# Reading a Basic, Greasy Helical Face: Nanobody Mutations Against a HEPN Domain

Some protein surfaces ask a binder for two things at once. The site here, on a HEPN domain-containing protein from Aquificota, is built from helices that present leucines, alanines and tyrosines for greasy packing, set among lysines and an arginine that call for negative charge. A binder has to satisfy the charges without spoiling the hydrophobic contact. The partner is a nanobody, a single antibody domain that reaches its target mainly through three loops, CDR1, CDR2 and CDR3.

Everything below, structures and outcomes alike, was computed by a model judging predicted interfaces, and nothing was measured.

Target sequence: MSKGFLKTAEQLYELGKKSRGEKSEFAFRSAISRAYYGVLWYIRDFYKLRESEDLHKIVLKQIDKKHGLLVKKLFLELKYARVDADYKKKNLKDIKLIDKNTAGYYIKLANALIKYIERGL

Starting nanobody sequence: QVQLQESGGGLVQAGGSLRLSCAASGSSFDIAIMGWYRQAPGKEREFVATISVNGRTNYADSVKGRFTISRDNAKNTVYLQMNSLKPEDTAVYYCAVLAFSSSDSDELELYWGQGTQVTVSS

The two are predicted to dock like this:
Amino acid sequence: MSKGFLKTAEQLYELGKKSRGEKSEFAFRSAISRAYYGVLWYIRDFYKLRESEDLHKIVLKQIDKKHGLLVKKLFLELKYARVDADYKKKNLKDIKLIDKNTAGYYIKLANALIKYIERGL
Amino acid sequence: QVQLQESGGGLVQAGGSLRLSCAASGSSFDIAIMGWYRQAPGKEREFVATISVNGRTNYADSVKGRFTISRDNAKNTVYLQMNSLKPEDTAVYYCAVLAFSSSDSDELELYWGQGTQVTVSS
């Protein structure tokens, strides 16, 4: 299921690059959201964590227990980027633009996090 | 790759202040996290403070309220303002940068500075 989310994130990223205006920004926002959920489900599967209504909290606790500060910080960065992408109702004057470079960065971060989890870092 | 240049260390009396700087340069790319670690003689290197690309900061409990991390994105430079210094803060302070090795890579690498000595006399 994490591979499905990560693949969708990449497809939305490509859509964002081929789109303009608000449609491009929404595609990039959606790409970040799918990349986060890709990581979330990956960590759940990797540690065989029990599904629950608060999977975000359970995964964060597992990272805090099993990994170093930098991995935790990177996960939180991606989590907060997802919150911004999903929930920040910005007016037309939203100065926090979510463009190609921002979405591309968080997709790379998602892939790097998965590698860090696999390596036990 | 990324090359780190630290400055601002020295000798200071307890209660004093110092400001550390670390400039990152090179052909390397996308810096994810910049931060400071320290190592006292005979001890393991320990976390002091980090700042992410979007400005989110984290501090070790021992320095909260006394130390402030900041960054200048135009100069790829991170700062550590250290106030109310204690003899226990005596250590070599290391700049650390976690960055993607190139714009096309999803591999993060951790780069370390050579360290700058901070000595707080009682």
């Amino acid at each position: 299921m994490s591979k499905g989310f990560l693949k969708t994130a990449e497809q939305l990223y490509e859509l964002g690059k081929k789109s303009r205006g608000e449609k491009s920004e929404f595609a990039f926002r959606s790409a970040i959201s799918r990349a986060y959920y890709g990581v979330l489900w990956y960590i759940r599967d990797f540690y065989k964590l029990r599904e629950s209504e608060d999977l975000h909290k359970i995964v964060l606790k597992q990272i805090d227990k099993k990994h170093g500060l930098l991995v935790k910080k990177l996960f939180l960065e991606l989590k907060y980027a997802r919150v911004d992408a999903d929930y920040k109702k910005k007016n037309l004057k939203d100065i926090k633009l979510i463009d190609k470079n921002t979405a591309g960065y968080y997709i790379k971060l998602a892939n790097a996090l998965i590698k860090y989890i696999e390596r036990g870092l | 790759q990324v090359q780190l240049q630290e400055s601002g260390g020295g000798l200071v009396q307890a209660g004093g202040s110092l400001r550390l700087s670390c400039a990152a340069s090179g052909s390397s790319f996308d810096i994810a996290i910049m931060g400071w670690y320290r190592q006292a003689p005979g001890k393991e290197r320990e976390f002091v403070a980090t700042i992410s690309v979007n400005g989110r900061t984290n501090y070790a409990d021992s320095v909260k309220g006394r130390f402030t991390i900041s960054r200048d994105n135009a100069k790829n430079t991170v700062y550590l303002q250290m106030n109310s210094l204690k003899p226990e803060d005596t250590a070599v302070y290391y700049c650390a940068v976690l960055a993607f090795s190139s714009s096309d890579s999803d591999e993060l690498e951790l780069y370390w500075g050579q360290g700058t000595q901070v000595t707080v006399s009682s």

Residues are numbered sequentially along each chain, not by an antibody scheme.

In the starting model, the nanobody's CDR1 and CDR2 lay over the target's K73, L74, E77 and Y105. Its CDR3 placed F100 and L108 on greasy ground around the target's A112, while the acids D106 and E107 faced the target's K115 and R119. Each round tried one or more mutations on the best design so far.

## Round 1: V53->L

This mutation swapped one greasy CDR2 side chain for a longer one. As a variant of the best design so far, V53->L was predicted to be a weaker binder of the target, so V53 stayed. In the model, V53 rested against the target's Y105. The leucine variant gave no dependable pose, so its new contacts are unknown. Leucine is larger than valine, and the extra length may not have suited the space beside that tyrosine.

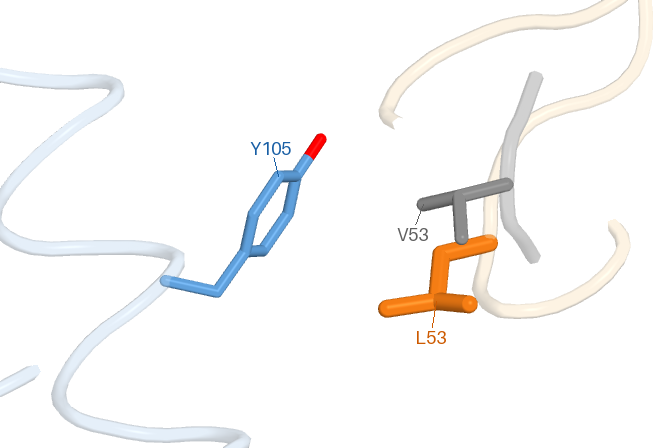
V53->L beside the target's Y105, with the old side chain in gray, the new one in orange and the target's residue in blue. Here and below, any dashes link polar atoms that lie close in one sampled model; the text follows the consensus of the predictions, so the two can differ.

## Round 2: S103->W

Here a small polar residue in CDR3 became the bulkiest side chain of all. The complex between the target and the S103->W variant was predicted to bind far less tightly than the best design so far, and the mutation was dropped. S103 had used its backbone to hydrogen-bond the target's K108. The model could not place the tryptophan variant reliably. Sheer size is the likeliest problem, since a large ring system may have kept the loop from sitting so close.

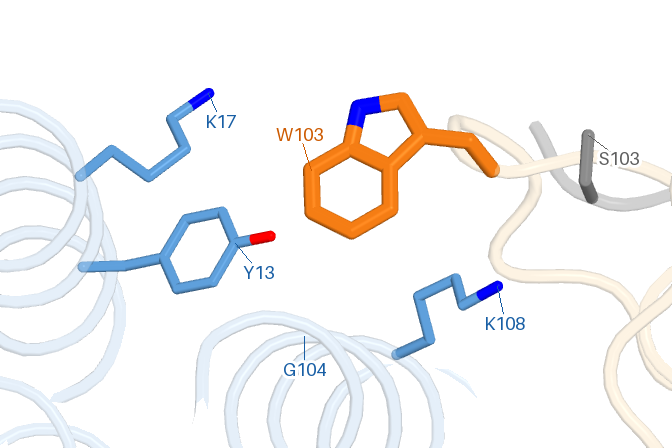
S103->W in CDR3, shown with the target's Y13, K17, G104 and K108.

## Round 3: I33->L

Isoleucine and leucine have the same atoms in a different arrangement. Consider I33->L in CDR1, which was predicted to worsen binding, leaving I33 in place. The isoleucine had packed against the target's K73 and L74, and no trustworthy pose emerged for the leucine. Greasiness barely changes in this swap, so shape is the more plausible cause: isoleucine branches closer to the backbone.

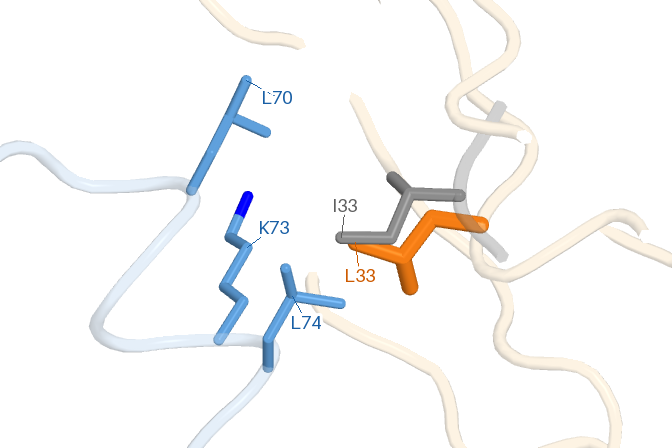
I33->L in CDR1, facing the target's L70, K73 and L74.

## Round 4: A32->D

Next door in CDR1, a tiny neutral side chain was exchanged for a charged one. As a variant of the best design so far, A32->D was predicted to be a much weaker binder of the target, and A32 was kept. The alanine had nestled against the target's Y105. Where the aspartate would settle is uncertain, but a negative charge pressed toward an aromatic ring probably costs more than it returns.

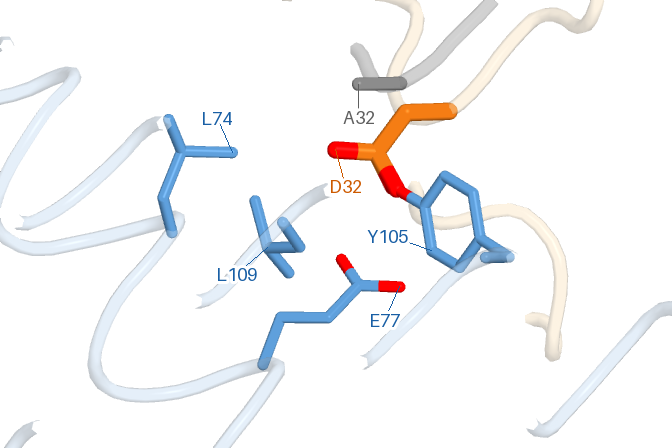
A32->D in CDR1, near the target's L74, E77, Y105 and L109.

## Round 5: T50->S, F100->E and L108->M

This round combined a CDR2 mutation with two in CDR3. The complex between the target and the triple variant was predicted to bind far less tightly than the best design so far, and none of the three was carried forward. T50 had made only a glancing contact with the target's K73. F100 had packed on the target's Y105, K108 and A112, and L108 on its L74, A112 and Y116, with a backbone hydrogen bond to Y116 as well. The variant's own contacts could not be modelled with confidence. Replacing a greasy ring with a charged glutamate is a likely contributor, but the round cannot separate the three.

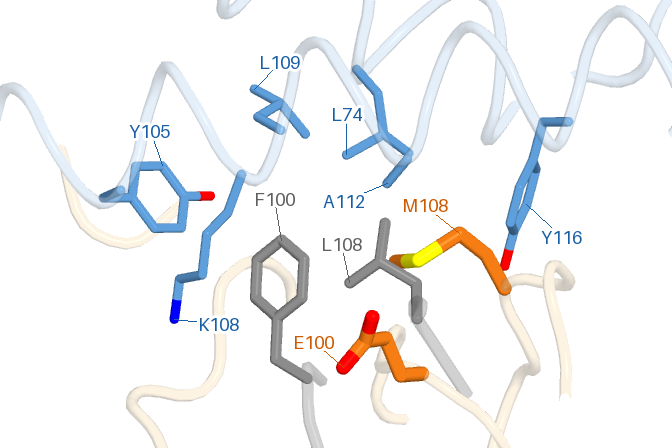
F100->E and L108->M laid onto the earlier design's pose, with the target's L74, Y105, K108, L109, A112 and Y116.

## Round 6: F100->I

The same CDR3 position was tested again, this time alone and with a smaller greasy side chain. Consider F100->I, which was predicted to improve binding and became part of the best design so far. F100 had packed on the target's Y105, K108 and A112; I100 kept K108 and A112 but exchanged Y105 for L109. Nearby, the nanobody's Y37 gained contact with the target's L70, while D106 lost its salt bridge with the target's K115. A compact aliphatic side chain may simply suit the leucine and alanine better than a flat ring.

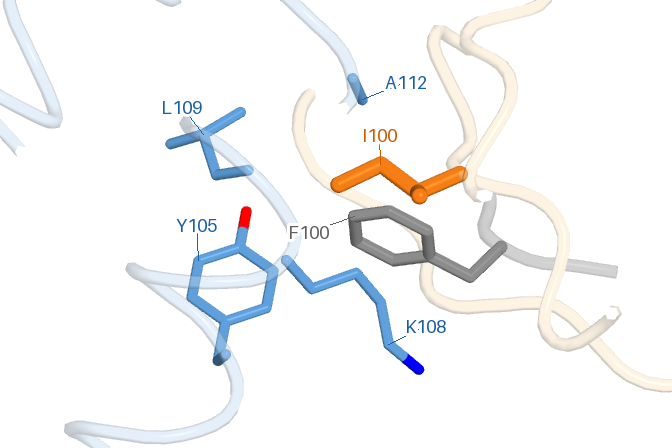
F100->I in CDR3, against the target's Y105, K108, L109 and A112.

## Round 7: D30->R

This mutation reversed the charge at a CDR1 position. As a variant of the best design so far, D30->R was predicted to be a stronger binder of the target, and R30 was carried forward alongside I100. The old aspartate had formed a salt bridge with the target's K108; the arginine lay against the target's Y105 instead. Arginine packs well on aromatic rings, which may help, but a salt bridge was given up, so the contacts do not fully explain the gain.

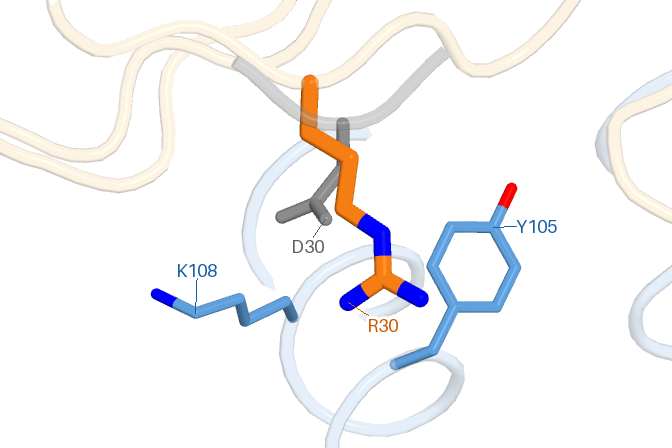
D30->R in CDR1, near the target's Y105 and K108.

## Round 8: D106->L

In CDR3, an acid was replaced by a greasy side chain of similar size. The complex between the target and the D106->L variant was predicted to bind far less tightly than the best design so far, so D106 remained. By this stage D106 was paired with the target's K108 in a salt bridge. Leucine cannot make one, and losing that charge pairing is the simplest explanation, although the variant's own pose was unreliable.

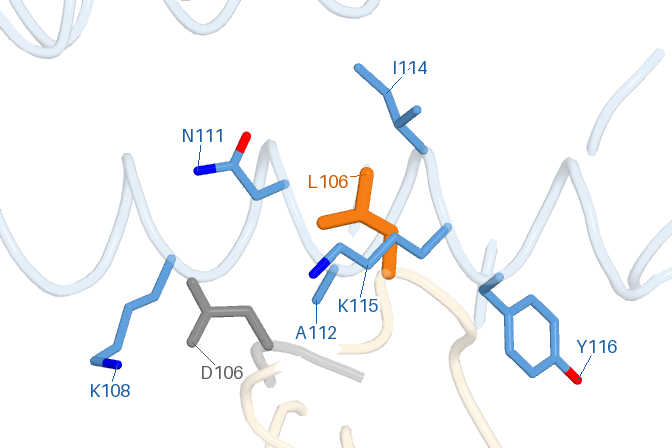
D106->L laid onto the earlier design's pose, with the target's K108, N111, A112, I114, K115 and Y116.

## Round 9: R30->Y, N54->L and L110->F

These mutations touched CDR1, CDR2 and the end of CDR3. Consider the trio together, which was predicted to worsen binding and was not kept. Y30 still reached the target's Y105 and added G104 and K108. L54 lost the hydrogen bond N54 had made to the target's Y106, but packed on that residue along with A81, D84 and T102. F110 settled on the target's L70. The whole pose shifted, however, and the nanobody's I33 came away from the target's L70 and L74. That lost greasy contact may have outweighed the new ones, though no single mutation can be blamed.

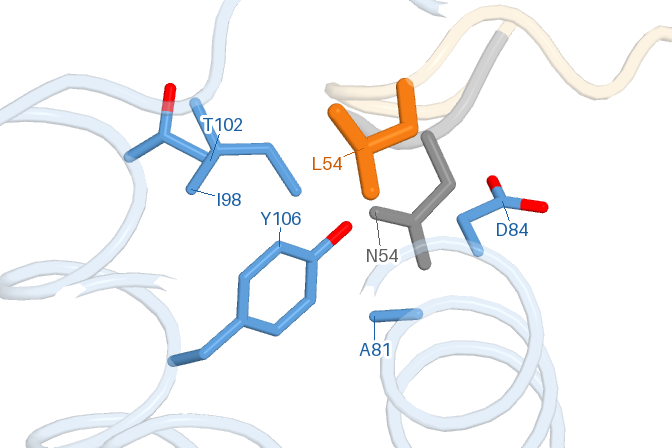
N54->L in CDR2, with the old binder laid onto the new pose, near the target's A81, D84, I98, T102 and Y106.

## Round 10: S52->T, N58->D and L98->A

Two CDR2 mutations were joined by one in CDR3. As a variant of the best design so far, the triple mutant was predicted to be a stronger binder of the target, and all three mutations were carried forward. T52 kept the packing of S52 against the target's E77. D58 turned N58's packing on the target's K73 into a salt bridge. A98 gave up most of L98's contact with the target's L70, V71 and L74, while the nanobody's F47 and T50 moved onto K73 and its L110 onto V71. Opposite charges meeting at K73 may well have helped, but the credit cannot be divided.

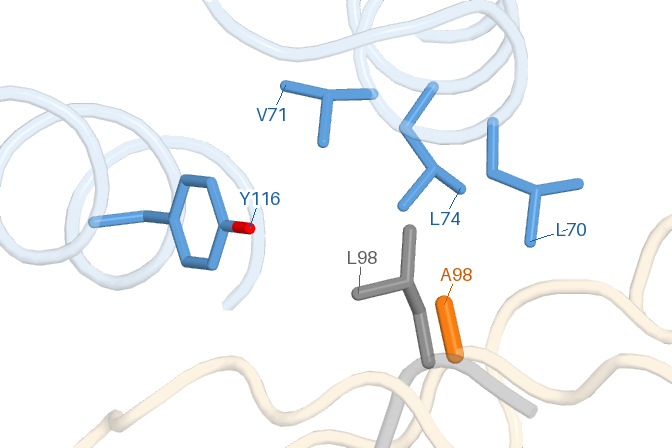
L98->A in CDR3, near the target's L70, V71, L74 and Y116.

## Round 11: S105->G

This round removed a small polar side chain from CDR3. The complex between the target and the S105->G variant was predicted to bind about as tightly as the best design so far, which stayed unchanged. S105 had only grazed the target's K115, whereas G105 formed a backbone hydrogen bond to it. Elsewhere, D106 lost its packing on the target's N111. The serine side chain was probably contributing little, so there was little to lose.

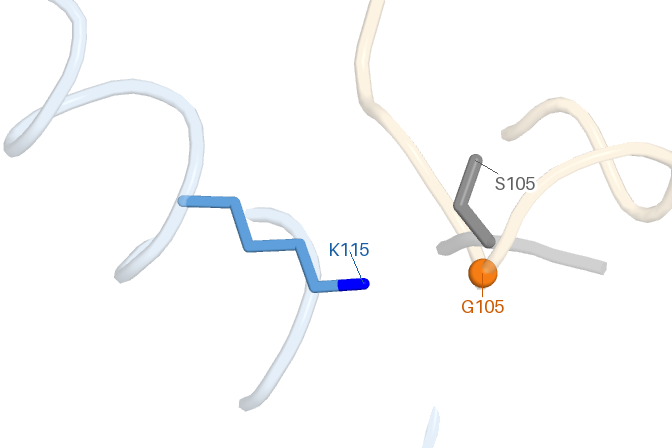
S105->G in CDR3, beside the target's K115.

## Round 12: T52->R

In CDR2, a small side chain gave way to a long, positively charged one. Consider T52->R, which was predicted to worsen binding badly; T52 was retained. Locally the change looks attractive, since R52 kept the packing on the target's E77 and added a salt bridge. But the nanobody's A32 lost the target's L74, I33 lost L70, and V53 lost Y105. The bulk of arginine may have disturbed these neighbors, at a cost one new charge pair did not repay.

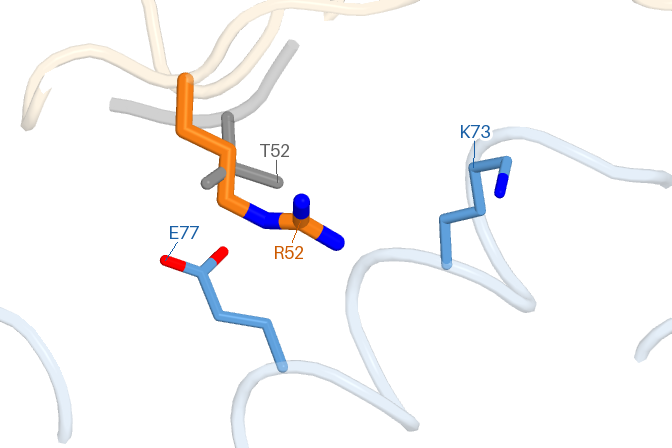
T52->R in CDR2, near the target's K73 and E77.

## Round 13: V53->I

Position 53 returned with a different greasy side chain. As a variant of the best design so far, V53->I was predicted to be about as effective a binder of the target, and V53 stayed. Both side chains packed on the target's Y105. Isoleucine is only slightly larger than valine and equally greasy, which fits the near-even result.

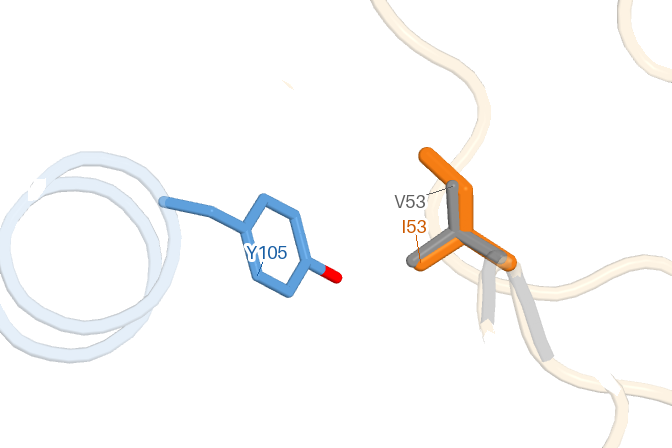
V53->I in CDR2, against the target's Y105.

## Round 14: N54->Y

Here a polar CDR2 side chain became an aromatic one. The complex between the target and the N54->Y variant was predicted to bind about as tightly as the best design so far, so N54 was left alone. N54 had hydrogen-bonded the target's Y106; Y54 packed on both Y105 and Y106. Aromatic packing seems to have made up for the lost hydrogen bond.

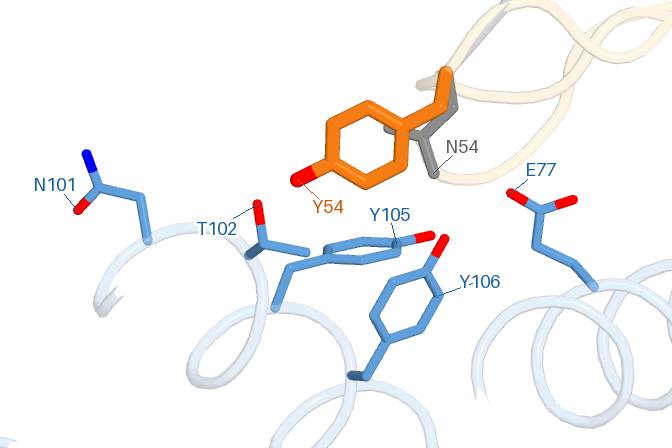
N54->Y in CDR2, near the target's E77, N101, T102, Y105 and Y106.

## Round 15: I33->P, V97->T and I100->V

One CDR1 mutation came with two in CDR3. Consider this trio, which was predicted to worsen binding severely, so none was adopted. P33 held the target's L70 and L74 but lost K73. V97 and T97 alike only brushed the target's L70. V100 packed on the target's K108 rather than on L109 and A112, where I100 had been. The nanobody's A32 and V53 also lost their contacts with the target's L74 and Y105. Proline's rigidity could have disturbed CDR1, but the combination leaves that unproven.

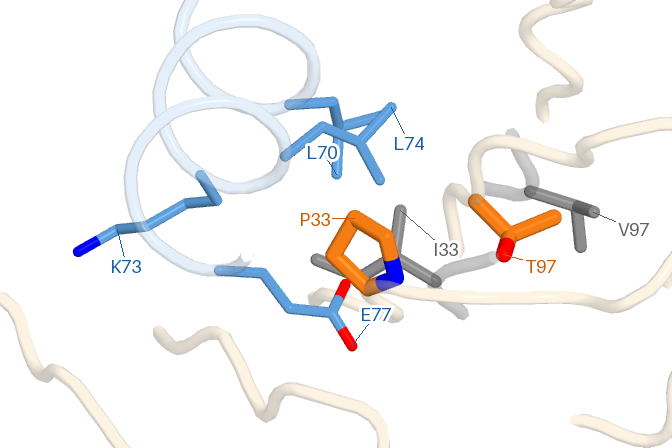
I33->P and V97->T, near the target's L70, K73, L74 and E77.

## Round 16: R30->N, I33->V and R56->Y

Two CDR1 residues and one in CDR2 changed together. As a variant of the best design so far, this triple mutant was predicted to be a weaker binder of the target, and the earlier residues were kept. N30 only skimmed the target's K108, where R30 had packed on Y105. V33 kept the target's L70 and L74 but not K73. Y56 found no lasting partner, whereas R56 had packed on the target's E77 and Y80 and formed a salt bridge with E77. Losing that charge pairing is a reasonable suspect, though not an isolated one.

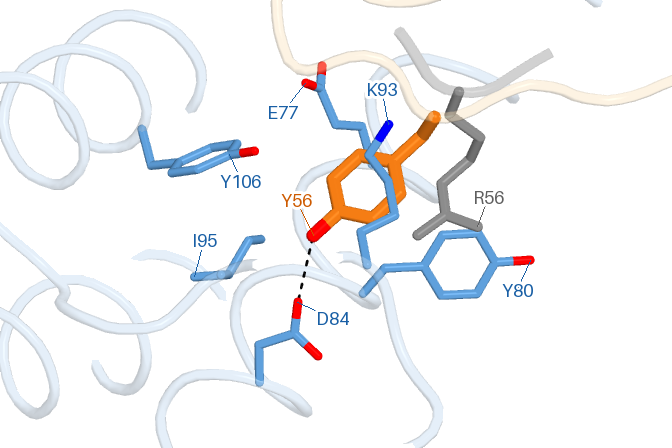
R56->Y in CDR2, near the target's E77, Y80, D84, K93, I95 and Y106.

## Round 17: I33->L, V53->L and N54->K

This round revisited three positions in CDR1 and CDR2. The complex between the target and the triple variant was predicted to bind about as tightly as the best design so far, which was left as it was. L33 packed on the target's K73 and L74 but not L70, L53 stayed on Y105, and K54 packed on Y106 in place of N54's hydrogen bond. The nanobody's T52 gained a hydrogen bond to the target's E77, while its E107 lost a salt bridge with R119. Gains and losses may have roughly balanced. I33->L and V53->L had each looked worse alone in the starting design, so their effect appears to depend on what surrounds them.

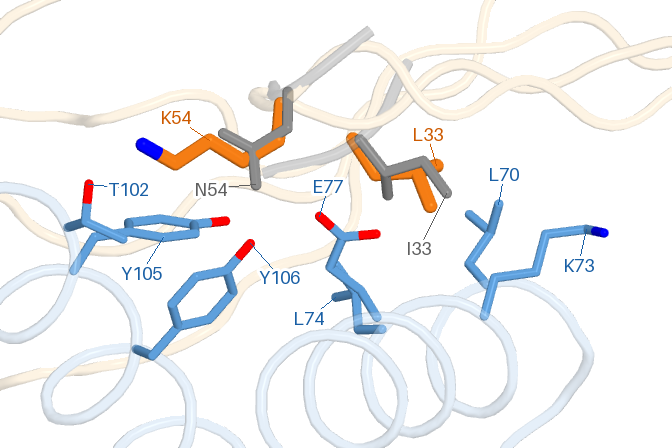
I33->L and N54->K, near the target's L70, K73, L74, E77, T102, Y105 and Y106.

## The design that came out ahead

The overall best was the design reached in round 10, carrying D30->R, S52->T, N58->D, L98->A and F100->I. It was predicted to be a far stronger binder than the starting nanobody, with a confidently modelled interface.

Final nanobody sequence: QVQLQESGGGLVQAGGSLRLSCAASGSSFRIAIMGWYRQAPGKEREFVATITVNGRTDYADSVKGRFTISRDNAKNTVYLQMNSLKPEDTAVYYCAVAAISSSDSDELELYWGQGTQVTVSS

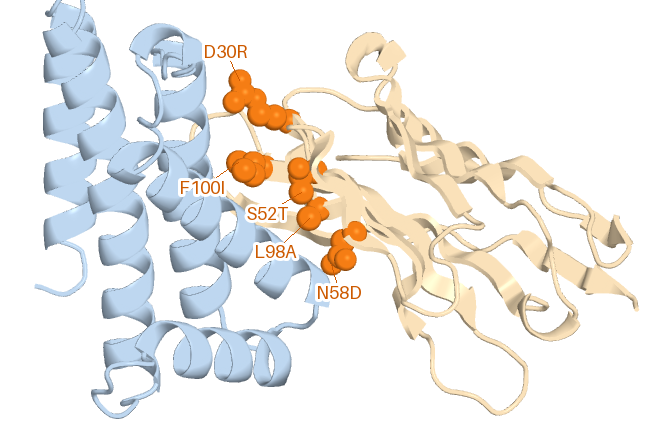
The whole final complex, with the target in pale blue, the binder in pale orange and the side chains that differ from the start as orange spheres.

## What this target wants from a binder

The predictions favor a compact greasy core in the binder. Position 33 faces the target's L70, K73 and L74, and isoleucine is the safest choice there; leucine looked worse alone but was tolerated in a later combination. Position 100 favors isoleucine over phenylalanine against the target's L109 and A112, while glutamate and valine appeared only in losing combinations. L108 packs on the target's L74, A112 and Y116, and its one replacement, methionine, was also in a losing group.

Around that core, charge should match its partner. D106 pairs with the target's K108, and replacing it with leucine was predicted to be very costly. D58 faces K73 and arrived in a winning trio, so its own share is unknown. E107 and E109 pair with R119 in the final model but were never tested by mutation. R56 pairs with E77, and its only replacement came in a losing trio. At position 30, arginine against Y105 was favored over aspartate, a reminder that an obvious salt bridge is not always the better option.

Small side chains are favored where the fit looks tight: alanine at 32, serine at 103 and threonine at 52. Charge at 32, a tryptophan at 103 and an arginine at 52 were all predicted to be strongly harmful, the last despite a new salt bridge. There is more freedom at 105, where glycine matched serine, and at 54, where tyrosine matched asparagine. At 53, valine and isoleucine were equivalent in the improved design, while leucine's result depended on context.

The broad lesson is to judge a mutation by the whole interface. For this site, the predictions favor snug aliphatic packing and well-placed acids, and they warn against bulk or charge that gains one contact while unsettling its neighbors.